# Designing an antibody Fv against RepA

The starting design was a 220-residue antibody Fv modelled against a largely basic, helical face of the replication protein RepA from Escherichia coli. All structures and binding effects described here were predicted by computation, and none was measured.

Target sequence: MDMRVLRLIKRSPMALDIYCWATYRVSYLKRGTIIPWLGLMEQMGSNYSDVRDFRRRFNDGLEKVQRAWPGLDATPTDKGLLIKPGAPQVPRRKKYRTEGY

Starting design: VH: EVQLQESGPSLVKPSQTLSLTCSVTGDSVTKRRWSWIRKFPGNKLEYMGYIDPSGDTYYHPSLKSRISITRDTSKNQHYLQLSSVTTEDTATYYCANYLRGYWGEGTLVTVSA VL: DIVLTQSPATLSVTPGDSVSLSCRASQSVLEDLHWYQQKSHESPRLLIKYADELESGIPSRFSGSGSGTDFTLSINSVETEDFGMYFCQQSNSDPYTFGGGTKLEIK

This is the structural model for those sequences.
């Protein structure tokens, strides 16, 4: 994982929440499933009052997470988040982009 | 290879509805945030709105009463409708995917009597 | 709406010069600030996303820096193909907004 990308995740509360949640959720996933948006909002402890605002911010955060974790097979849909067992990967530093930050 | 192409009329009369189509190849209209952006004479850019993978839309508040962004999964297209146009809506209209670097070529729409 | 103020409005340079373009936001946009180039009769081209991430296929002479309210696009050794308009754009808050642009022109 590029340290600049990891820094972007840490500075984005939603991206950090997605990363932590997905790391846990993917570890037990045996087949693709759709997690309804309201359920995902509750699981992540979101303070959003409007699920539409949550979905919008989630989409932004997921884009940031998937840059650091390309193997995360998660796709927003109208019914919820489609998450699949991808390659069993945990995000890691890319060996050619190590920098001291 | 992702390609986007705008299509629609180049001349629209005041009070009519401007309707544009963005045809997408090489990616899915349901998998990305797809945006409409316009450039006015004088090089001013406006982010008009977008449609998310979930189907939610967001519109610039100044356009909220007049704008609609929709999509058709079977045709892999998304659409812009802007109602009650005036000469101030004369601009080059672009479709783009959010932060993935792909833009259509743009289409100039002139609103004139 | 978050206002993005770009300066200077026009920057006249000779190829080979190094330049910096400024974008200031009316309130913090964190790192959610992106840079685009637009040449005459072309579509905008994404250069930098998230303040400092160079987009794939963009020459390494382009770089970005900043966070919060003050951002800079730098071009090291301007080439003739670099002349055109440069826009910053924020995606921290809806509506997304663009700066007014900086025109980079040959001296």
């Amino acid at each position: 994982m590029d340290m600049r990308v990891l820094r972007l995740i840490k500075r984005s509360p939603m991206a950090l929440d997605i990363y932590c949640w997905a790391t846990y959720r993917v570890s037990y996933l045996k087949r693709g499933t759709i997690i309804p948006w309201l359920g995902l909002m509750e699981q992540m402890g979101s303070n959003y009052s409007d699920v539409r605002d949550f979905r919008r911010r989630f989409n932004d955060g997921l884009e940031k997470v998937q840059r650091a974790w390309p193997g995360l097979d998660a796709t927003p849909t109208d019914k919820g988040l489609l998450i699949k067992p991808g390659a069993p990967q945990v995000p890691r530093r890319k060996k050619y982009r190590t920098e001291g930050y | 290879e992702v390609q986007l192409q705008e299509s629609g009329p180049s001349l629209v009369k005041p009070s009519q509805t401007l309707s544009l189509t963005c045809s997408v190849t090489g990616d899915s209209v349901t998998k990305r945030r797809w945006s409409w952006i316009r450039k006015f004479p004088g090089n001013k850019l406006e982010y008009m709105g977008y449609i998310d993978p979930s189907g939610d839309t967001y519109y610039h508040p100044s356009l909220k009463s007049r704008i609609s962004i929709t999509r058709d999964t079977s045709k892999n297209q998304h659409y812009l409708q802007l109602s009650s146009v005036t000469t101030e809506d004369t601009a080059t209209y672009y479709c783009a995917n959010y932060l993935r670097g792909y833009w259509g070529e743009g289409t100039l729409v002139t609103v004139s009597a | 709406d978050i206002v993005l103020t770009q300066s200077p409005a026009t920057l006249s340079v000779t190829p080979g010069d190094s330049v910096s373009l400024s974008c200031r936001a009316s309130q913090s946009v964190l790192e959610d600030l992106h840079w685009y180039q637009q040449k005459s009769h072309e579509s905008p081209r994404l250069l930098i996303k998230y303040a400092d991430e160079l987009e794939s296929g963009i020459p390494s002479r382009f770089s970005g820096s900043g966070s919060g309210t003050d951002f800079t696009l730098s071009i090291n050794s301007v080439e003739t193909e670099d002349f055109g308009m440069y826009f910053c754009q924020q995606s921290n808050s809806d509506p997304y907004t663009f700066g007014g642009g900086t025109k980079l022109e040959i001296k």

Numbering runs sequentially along each chain, without an antibody scheme. Binder residues carry the label VH or VL, and unlabelled residues belong to RepA.

VL supplied a spread of salt bridges: VL Glu31 to Arg11, VL Asp32 to Lys64, VL Asp52 to Arg7, VL Glu53 to Arg67 and VL Asp94 to Arg56. VL Tyr50 rested on Leu8, Lys64 and Arg67, with VL Lys49 also against Arg67. VH Arg33 paired with Asp60, while CDR-H2 met Trp37, Arg52, Arg55, Asn59 and Pro76. Each mutant was made from, and compared with, the best design so far, called the parent.

## The basic helices and their acidic patch

After VL E31Q/E53Y/N92D, predicted affinity was far lower. The replacements removed the carboxylates paired with Arg11 and Arg67 and added one at VL Asn92, whose backbone had hydrogen-bonded to Arg57. Lost charge pairing was a plausible cause, but the mutant could not be placed reliably, and it was dropped.

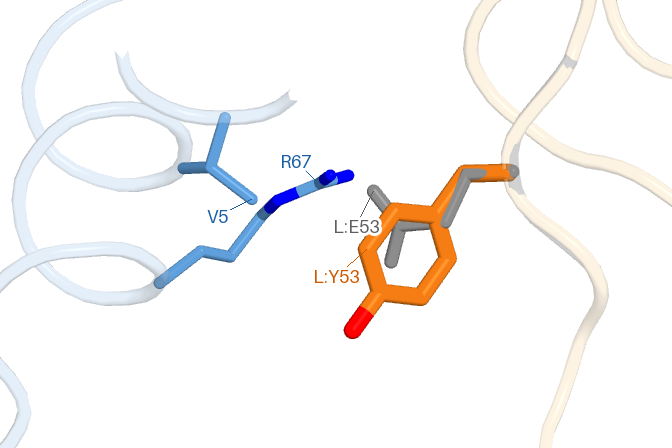
VL E53Y laid onto the parent's pose, with the old side chain gray, the new one orange, and RepA Val5 and Arg67 blue. Throughout, dashed lines are the polar contacts of just the one model drawn; some don't hold up in repeat predictions, and the text doesn't count them.

VH D52E/Y98H with VL S91T was evaluated and predicted to bind far more weakly than the parent. Of the original residues, only VH Asp52 had made steady contact, hydrogen-bonding to Asn59. No dependable pose emerged to explain the loss, and the parent stayed.

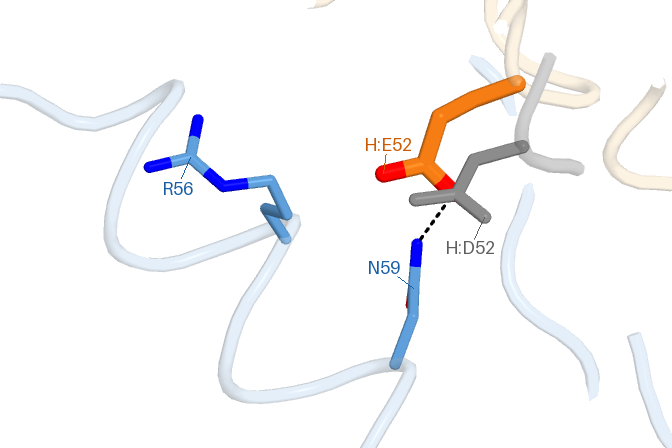
VH D52E beside RepA Arg56 and Asn59.

Against the parent, VL K49Y was computed to be better. This framework lysine had held a positive charge close to Arg67, and tyrosine kept the packing while presumably relieving the repulsion. Backbone hydrogen bonds appeared from VH Ser54 to Asp78 and from VH Leu99 to Arg67, although the salt bridges from VL Asp52 to Arg7 and VL Glu53 to Arg67 were lost. This mutant became the parent.

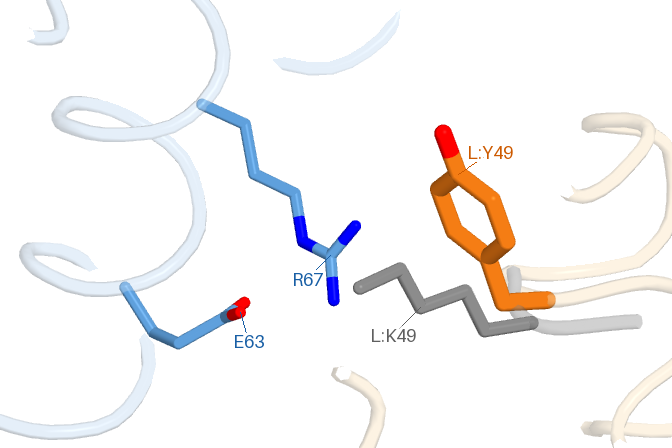
VL K49Y beside RepA Glu63 and Arg67.

When it came to VH Y98R, modelled binding got worse. The tyrosine had lain against Glu63, and arginine formed a salt bridge there instead. VH Leu99 also reached Glu63, and VL Glu55 paired with Arg67. These apparently favorable contacts did not explain the decline, and the mutant was set aside.

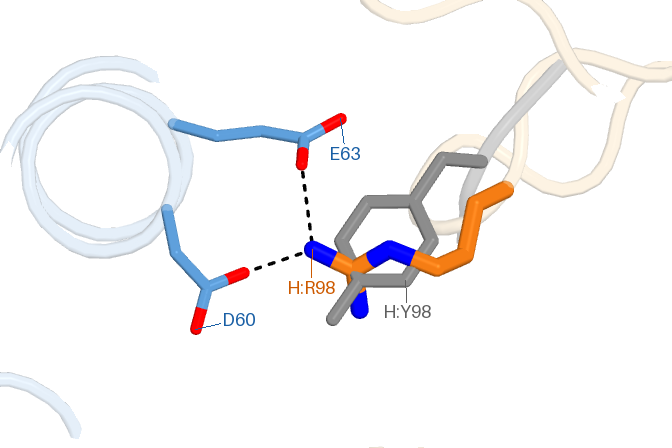
VH Y98R with RepA Asp60 and Glu63.

Per the model, VH R33K with VL Y50D/D94H probably lowered affinity by a wide margin. In the parent, VH Arg33 paired with Asp60, VL Asp94 paired with Arg56, and VL Tyr50 hydrogen-bonded to Glu63 while leaning on Lys64. Disturbing them together may have removed too much support. The mutant had no credible pose and was discarded.

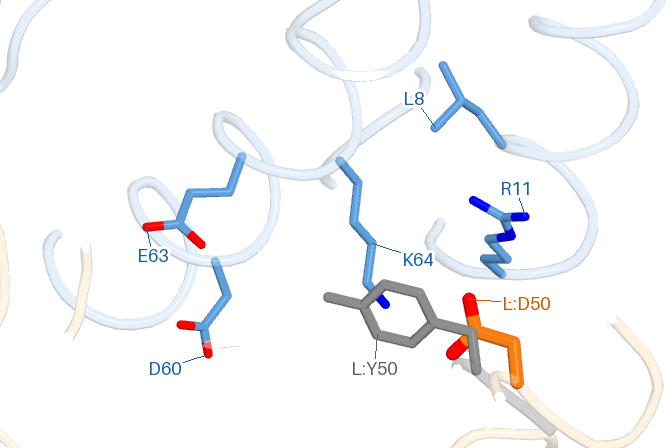
VL Y50D among RepA Leu8, Arg11, Asp60, Glu63 and Lys64.

After VL L54F, predicted affinity was about the same. The leucine had no lasting contact, whereas phenylalanine lay against Lys95 and Arg97 near RepA's C terminus. VL Tyr49 and VL Glu53 also engaged Lys95, and VL Gly57 made a backbone hydrogen bond with Tyr96. Holding a possibly flexible tail may have cost as much as it returned. The replacement was not kept.

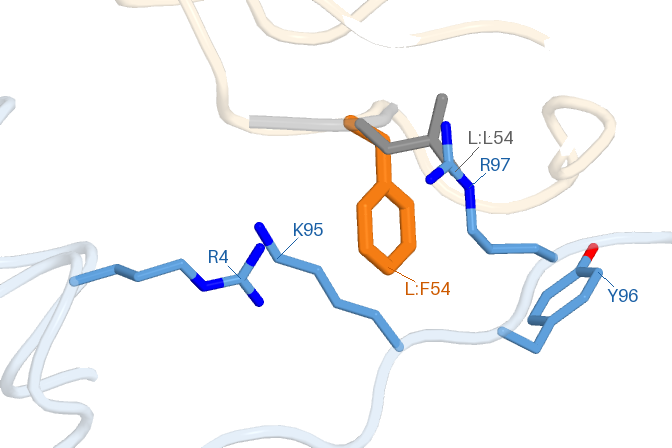
VL L54F, with the parent laid onto the new pose, near RepA Arg4, Lys95, Tyr96 and Arg97.

On evaluation, VL E31D/Y49K/N92Y was expected to bind more weakly than the parent. VL Asp31 formed a salt bridge with Arg11, which the glutamate had only grazed, and VL Tyr92 preserved the backbone bond to Arg57. However, VL Lys49 again put like charge beside Arg67, and the backbone bonds from VH Ser54 and VH Leu99 disappeared. Given the earlier single replacement, the return to lysine was the likeliest cause. The parent was retained.

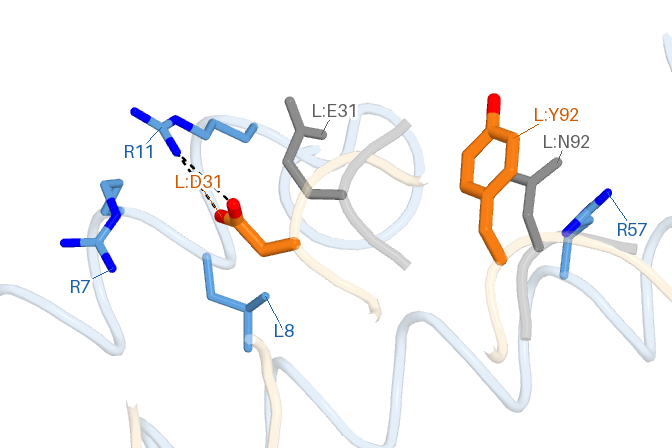
VL E31D/N92Y with RepA Arg7, Leu8, Arg11 and Arg57.

## The VH loops at Asn59, Glu63 and Pro76

Relative to the parent, VH D52L was computed to be worse and was dropped. Leucine still touched Asn59 but could not make the aspartate's hydrogen bond, suggesting that nonpolar contact alone was a poor substitute beside this amide.

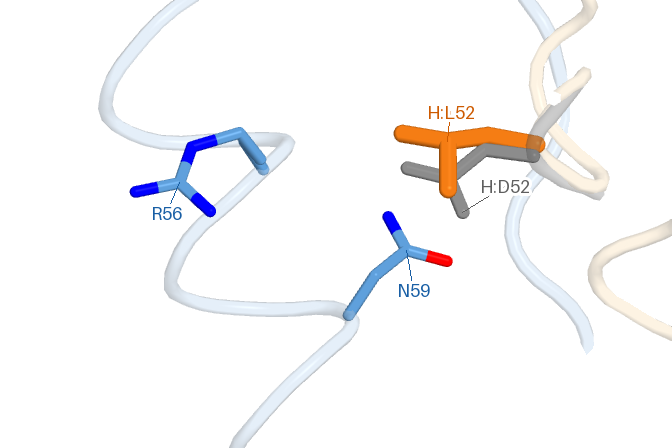
VH D52L next to RepA Arg56 and Asn59.

As for VH S54R, predicted binding got far worse. The serine had fitted against Pro76 and Thr77, its backbone bonded to that of Asp78. A long, positive side chain may have been unwelcome near Arg55 and Arg56, though there was no trustworthy pose to confirm this. Serine stayed.

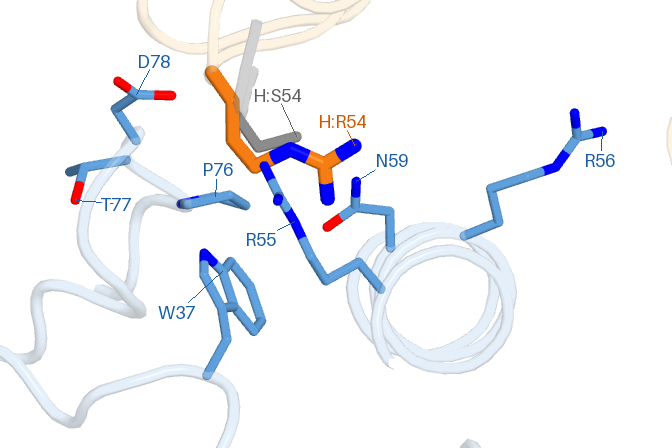
VH S54R amid RepA Trp37, Arg55, Arg56, Asn59, Pro76, Thr77 and Asp78.

According to the model, VH Y98V probably lowered affinity. Valine lost the tyrosine's contact with Glu63 and found no steady partner, so it was perhaps too short to reach RepA. A new salt bridge from VL Glu55 to Arg67 did not compensate, and the parent stood.

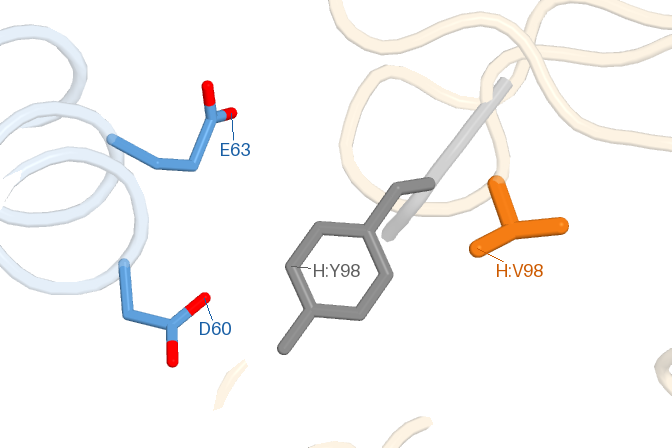
VH Y98V opposite RepA Asp60 and Glu63.

After VH P53G, computed affinity was far lower. The proline had sat against Pro76, and glycine would both remove that nonpolar surface and loosen the loop. Either could have mattered, but the mutant's placement was too uncertain to tell. Proline was kept.

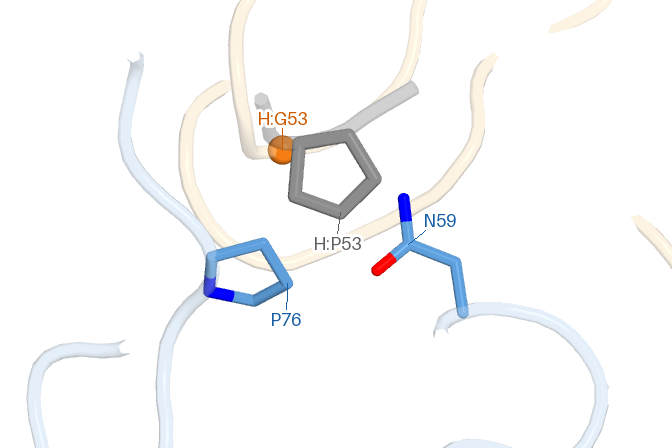
VH P53G near RepA Asn59 and Pro76.

## The N-terminal helix and the central interface

VL E53M/Y96L was evaluated and predicted to bind more strongly than the parent. VL Glu53, by then paired with Arg7, gave way to a methionine that lay across Arg4, Val5 and Leu8. VL Leu96 only brushed Arg56, much as the tyrosine had brushed Arg56 and Asp60. Elsewhere, VH Tyr50 gained a hydrogen bond to Arg56, and VH Ser54 exchanged its bond to Asp78 for one to the Thr77 backbone. Covering the helix's nonpolar patch seemed the likelier benefit, although neither replacement was tested alone. Both were carried forward.

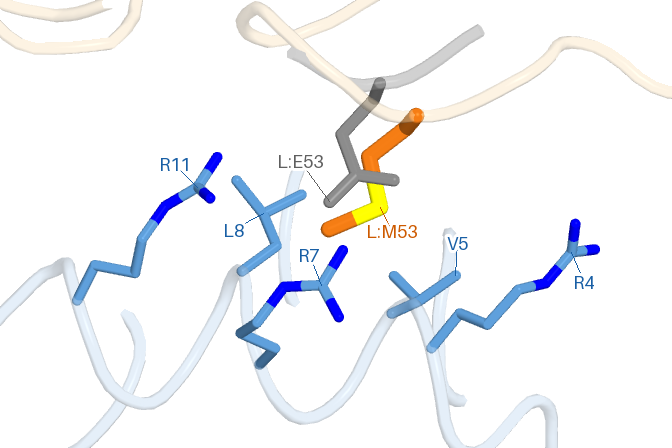
VL E53M with RepA Arg4, Val5, Arg7, Leu8 and Arg11.

Compared with this new parent, VH D52E/S54D was computed to be roughly equivalent. VH Glu52 touched Asn59 without the former hydrogen bond. VH Asp54 gave up the serine's bond to Thr77 but bonded to Asn59 and the Pro76 backbone and formed a salt bridge with Arg55. Gains and losses apparently cancelled, and the pair was not adopted.

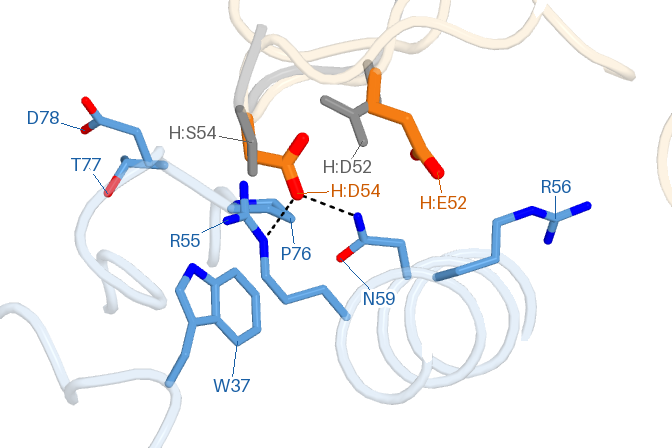
VH D52E/S54D among RepA Trp37, Arg55, Arg56, Asn59, Pro76, Thr77 and Asp78.

When it came to VH Y98R/L99A with VL E31D, modelled binding got better. VH Tyr98 now only skimmed RepA, whereas arginine paired with both Asp60 and Glu63, despite lying near Arg56. VH Ala99 kept the backbone bond to Arg67 and settled against Glu63, and VL Asp31 turned simple contact with Arg11 into a salt bridge. VH Lys31 also paired with Asp73, while VH Tyr50 and VH Asp52 lost their hydrogen bonds.

VH Y98R alone had been unfavorable in an earlier parent, where it paired only with Glu63. Its smaller neighbor or the intervening VL changes may have let it fit differently, but the gain could not be assigned to any one replacement. All three entered the parent.

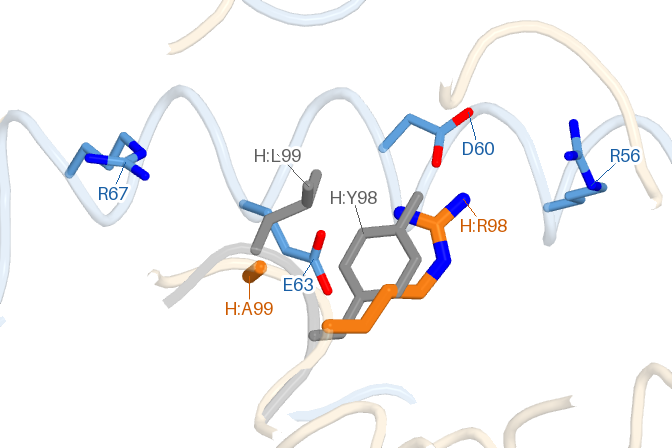
VH Y98R/L99A with RepA Arg56, Asp60, Glu63 and Arg67.

## CDR-H2 and the surroundings of Arg67

Per the model, VH Y50G/A99P with VL Y49F probably reduced affinity greatly. VH Pro99 kept the alanine's contacts, VH Gly50 lost a faint touch on Arg56, and VL Phe49 held Arg67 but no longer Leu8. The bonds from VH Lys31 to Asp73 and VH Ser54 to Arg55 also went. The direct changes seemed small for such a drop, so glycine or proline may have disturbed the loops. The mutant was rejected.

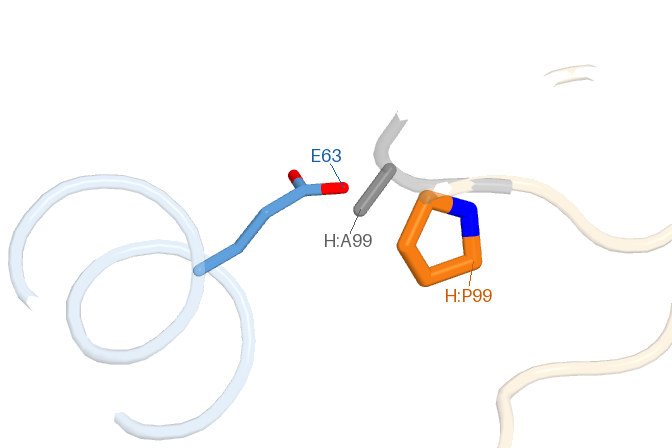
VH A99P beside RepA Glu63.

After VH P53F with VL L96I, predicted affinity was far lower. Phenylalanine spread from Pro76 onto Asn59 and Thr77, while isoleucine lost the leucine's marginal contact with Arg56. Salt bridges from VH Lys31 to Asp73 and VH Asp56 to Arg52 broke. Together with the glycine mutant, this suggested that proline's hold on loop shape mattered more than contact area, although the VL replacement may have contributed. Neither was kept.

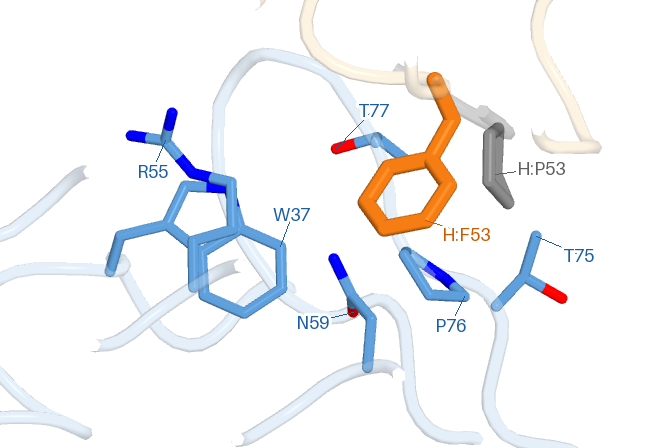
VH P53F among RepA Trp37, Arg55, Asn59, Thr75, Pro76 and Thr77.

Once evaluated, VH D52H/S54W with VL Y49M was expected to bind more weakly than the parent. Histidine lay against Arg56, where aspartate had grazed Asn59. Tryptophan covered a broad patch from Arg55 to Thr77 but lacked the serine's hydrogen bond to Arg55, and VH Asp56 parted from Arg52. Methionine kept Arg67 and lost Leu8. Added bulk apparently did not repay these losses, and the parent remained.

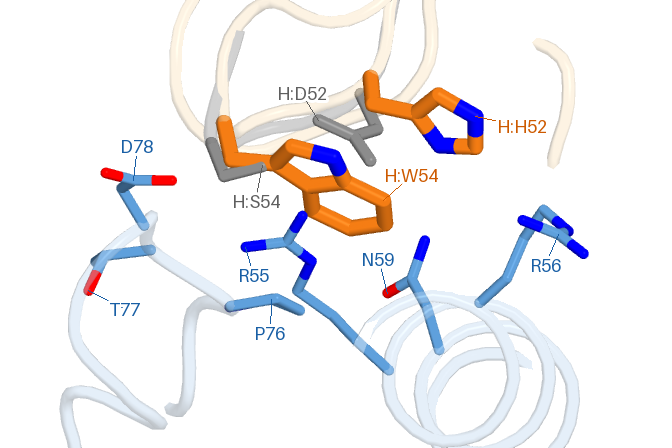
VH D52H/S54W with RepA Arg55, Arg56, Asn59, Pro76, Thr77 and Asp78.

Against the parent, VH K31M/D52R/A99I was computed to be far worse and was discarded. It removed the lysine paired with Asp73, reversed a charge beside Asn59, and enlarged the residue resting on Glu63. Without a reliable pose, these effects could not be separated.

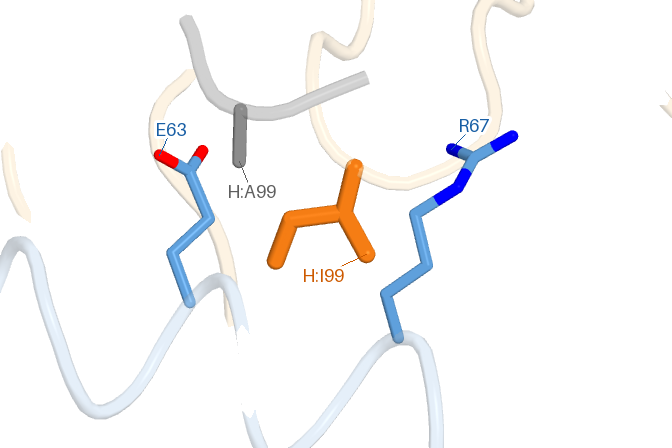
VH A99I near RepA Glu63 and Arg67.

## The whole interface

The best design carried VH Y98R/L99A and VL E31D/K49Y/E53M/Y96L. It was predicted to bind far better than the start, with a confidently modelled interface.

Final design: VH: EVQLQESGPSLVKPSQTLSLTCSVTGDSVTKRRWSWIRKFPGNKLEYMGYIDPSGDTYYHPSLKSRISITRDTSKNQHYLQLSSVTTEDTATYYCANRARGYWGEGTLVTVSA VL: DIVLTQSPATLSVTPGDSVSLSCRASQSVLDDLHWYQQKSHESPRLLIYYADMLESGIPSRFSGSGSGTDFTLSINSVETEDFGMYFCQQSNSDPLTFGGGTKLEIK

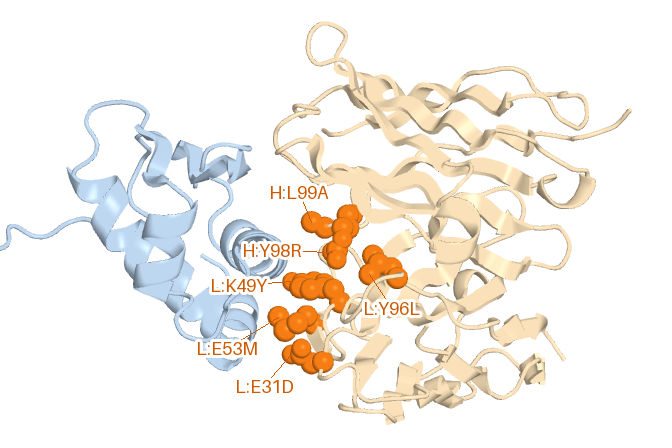
The final complex, with RepA pale blue, the Fv pale orange, and side chains that differ from the start shown as orange spheres.

The predictions favored acidic side chains facing RepA's arginines: VL Asp31 at Arg11, VL Asp52 at Arg7 and Arg11, VL Glu55 at Arg67, VL Asp94 at Arg56, and VH Asp56 at Arg52 and Arg55. Positive charge suited the acidic spots, with VH Lys31 at Asp73 and VH Arg33 and VH Arg98 at Asp60 and Glu63. VH Arg98 was favored only in company with other replacements, including the small VH Ala99.

Around Val5, Leu8 and the long side chains of Lys64 and Arg67, the models preferred uncharged packing from VL Tyr49, VL Tyr50 and VL Met53. At the Pro76 strand they favored the rigid VH Pro53, with a small polar residue, serine or aspartate, at VH position 54.

They argued against lysine at VL position 49, arginine at VH position 54, leucine at VH position 52, valine at VH position 98, replacing VH Pro53, and disturbing several salt bridges at once. Extra contacts alone were a poor guide, since larger side chains often touched more of RepA without improving predicted binding.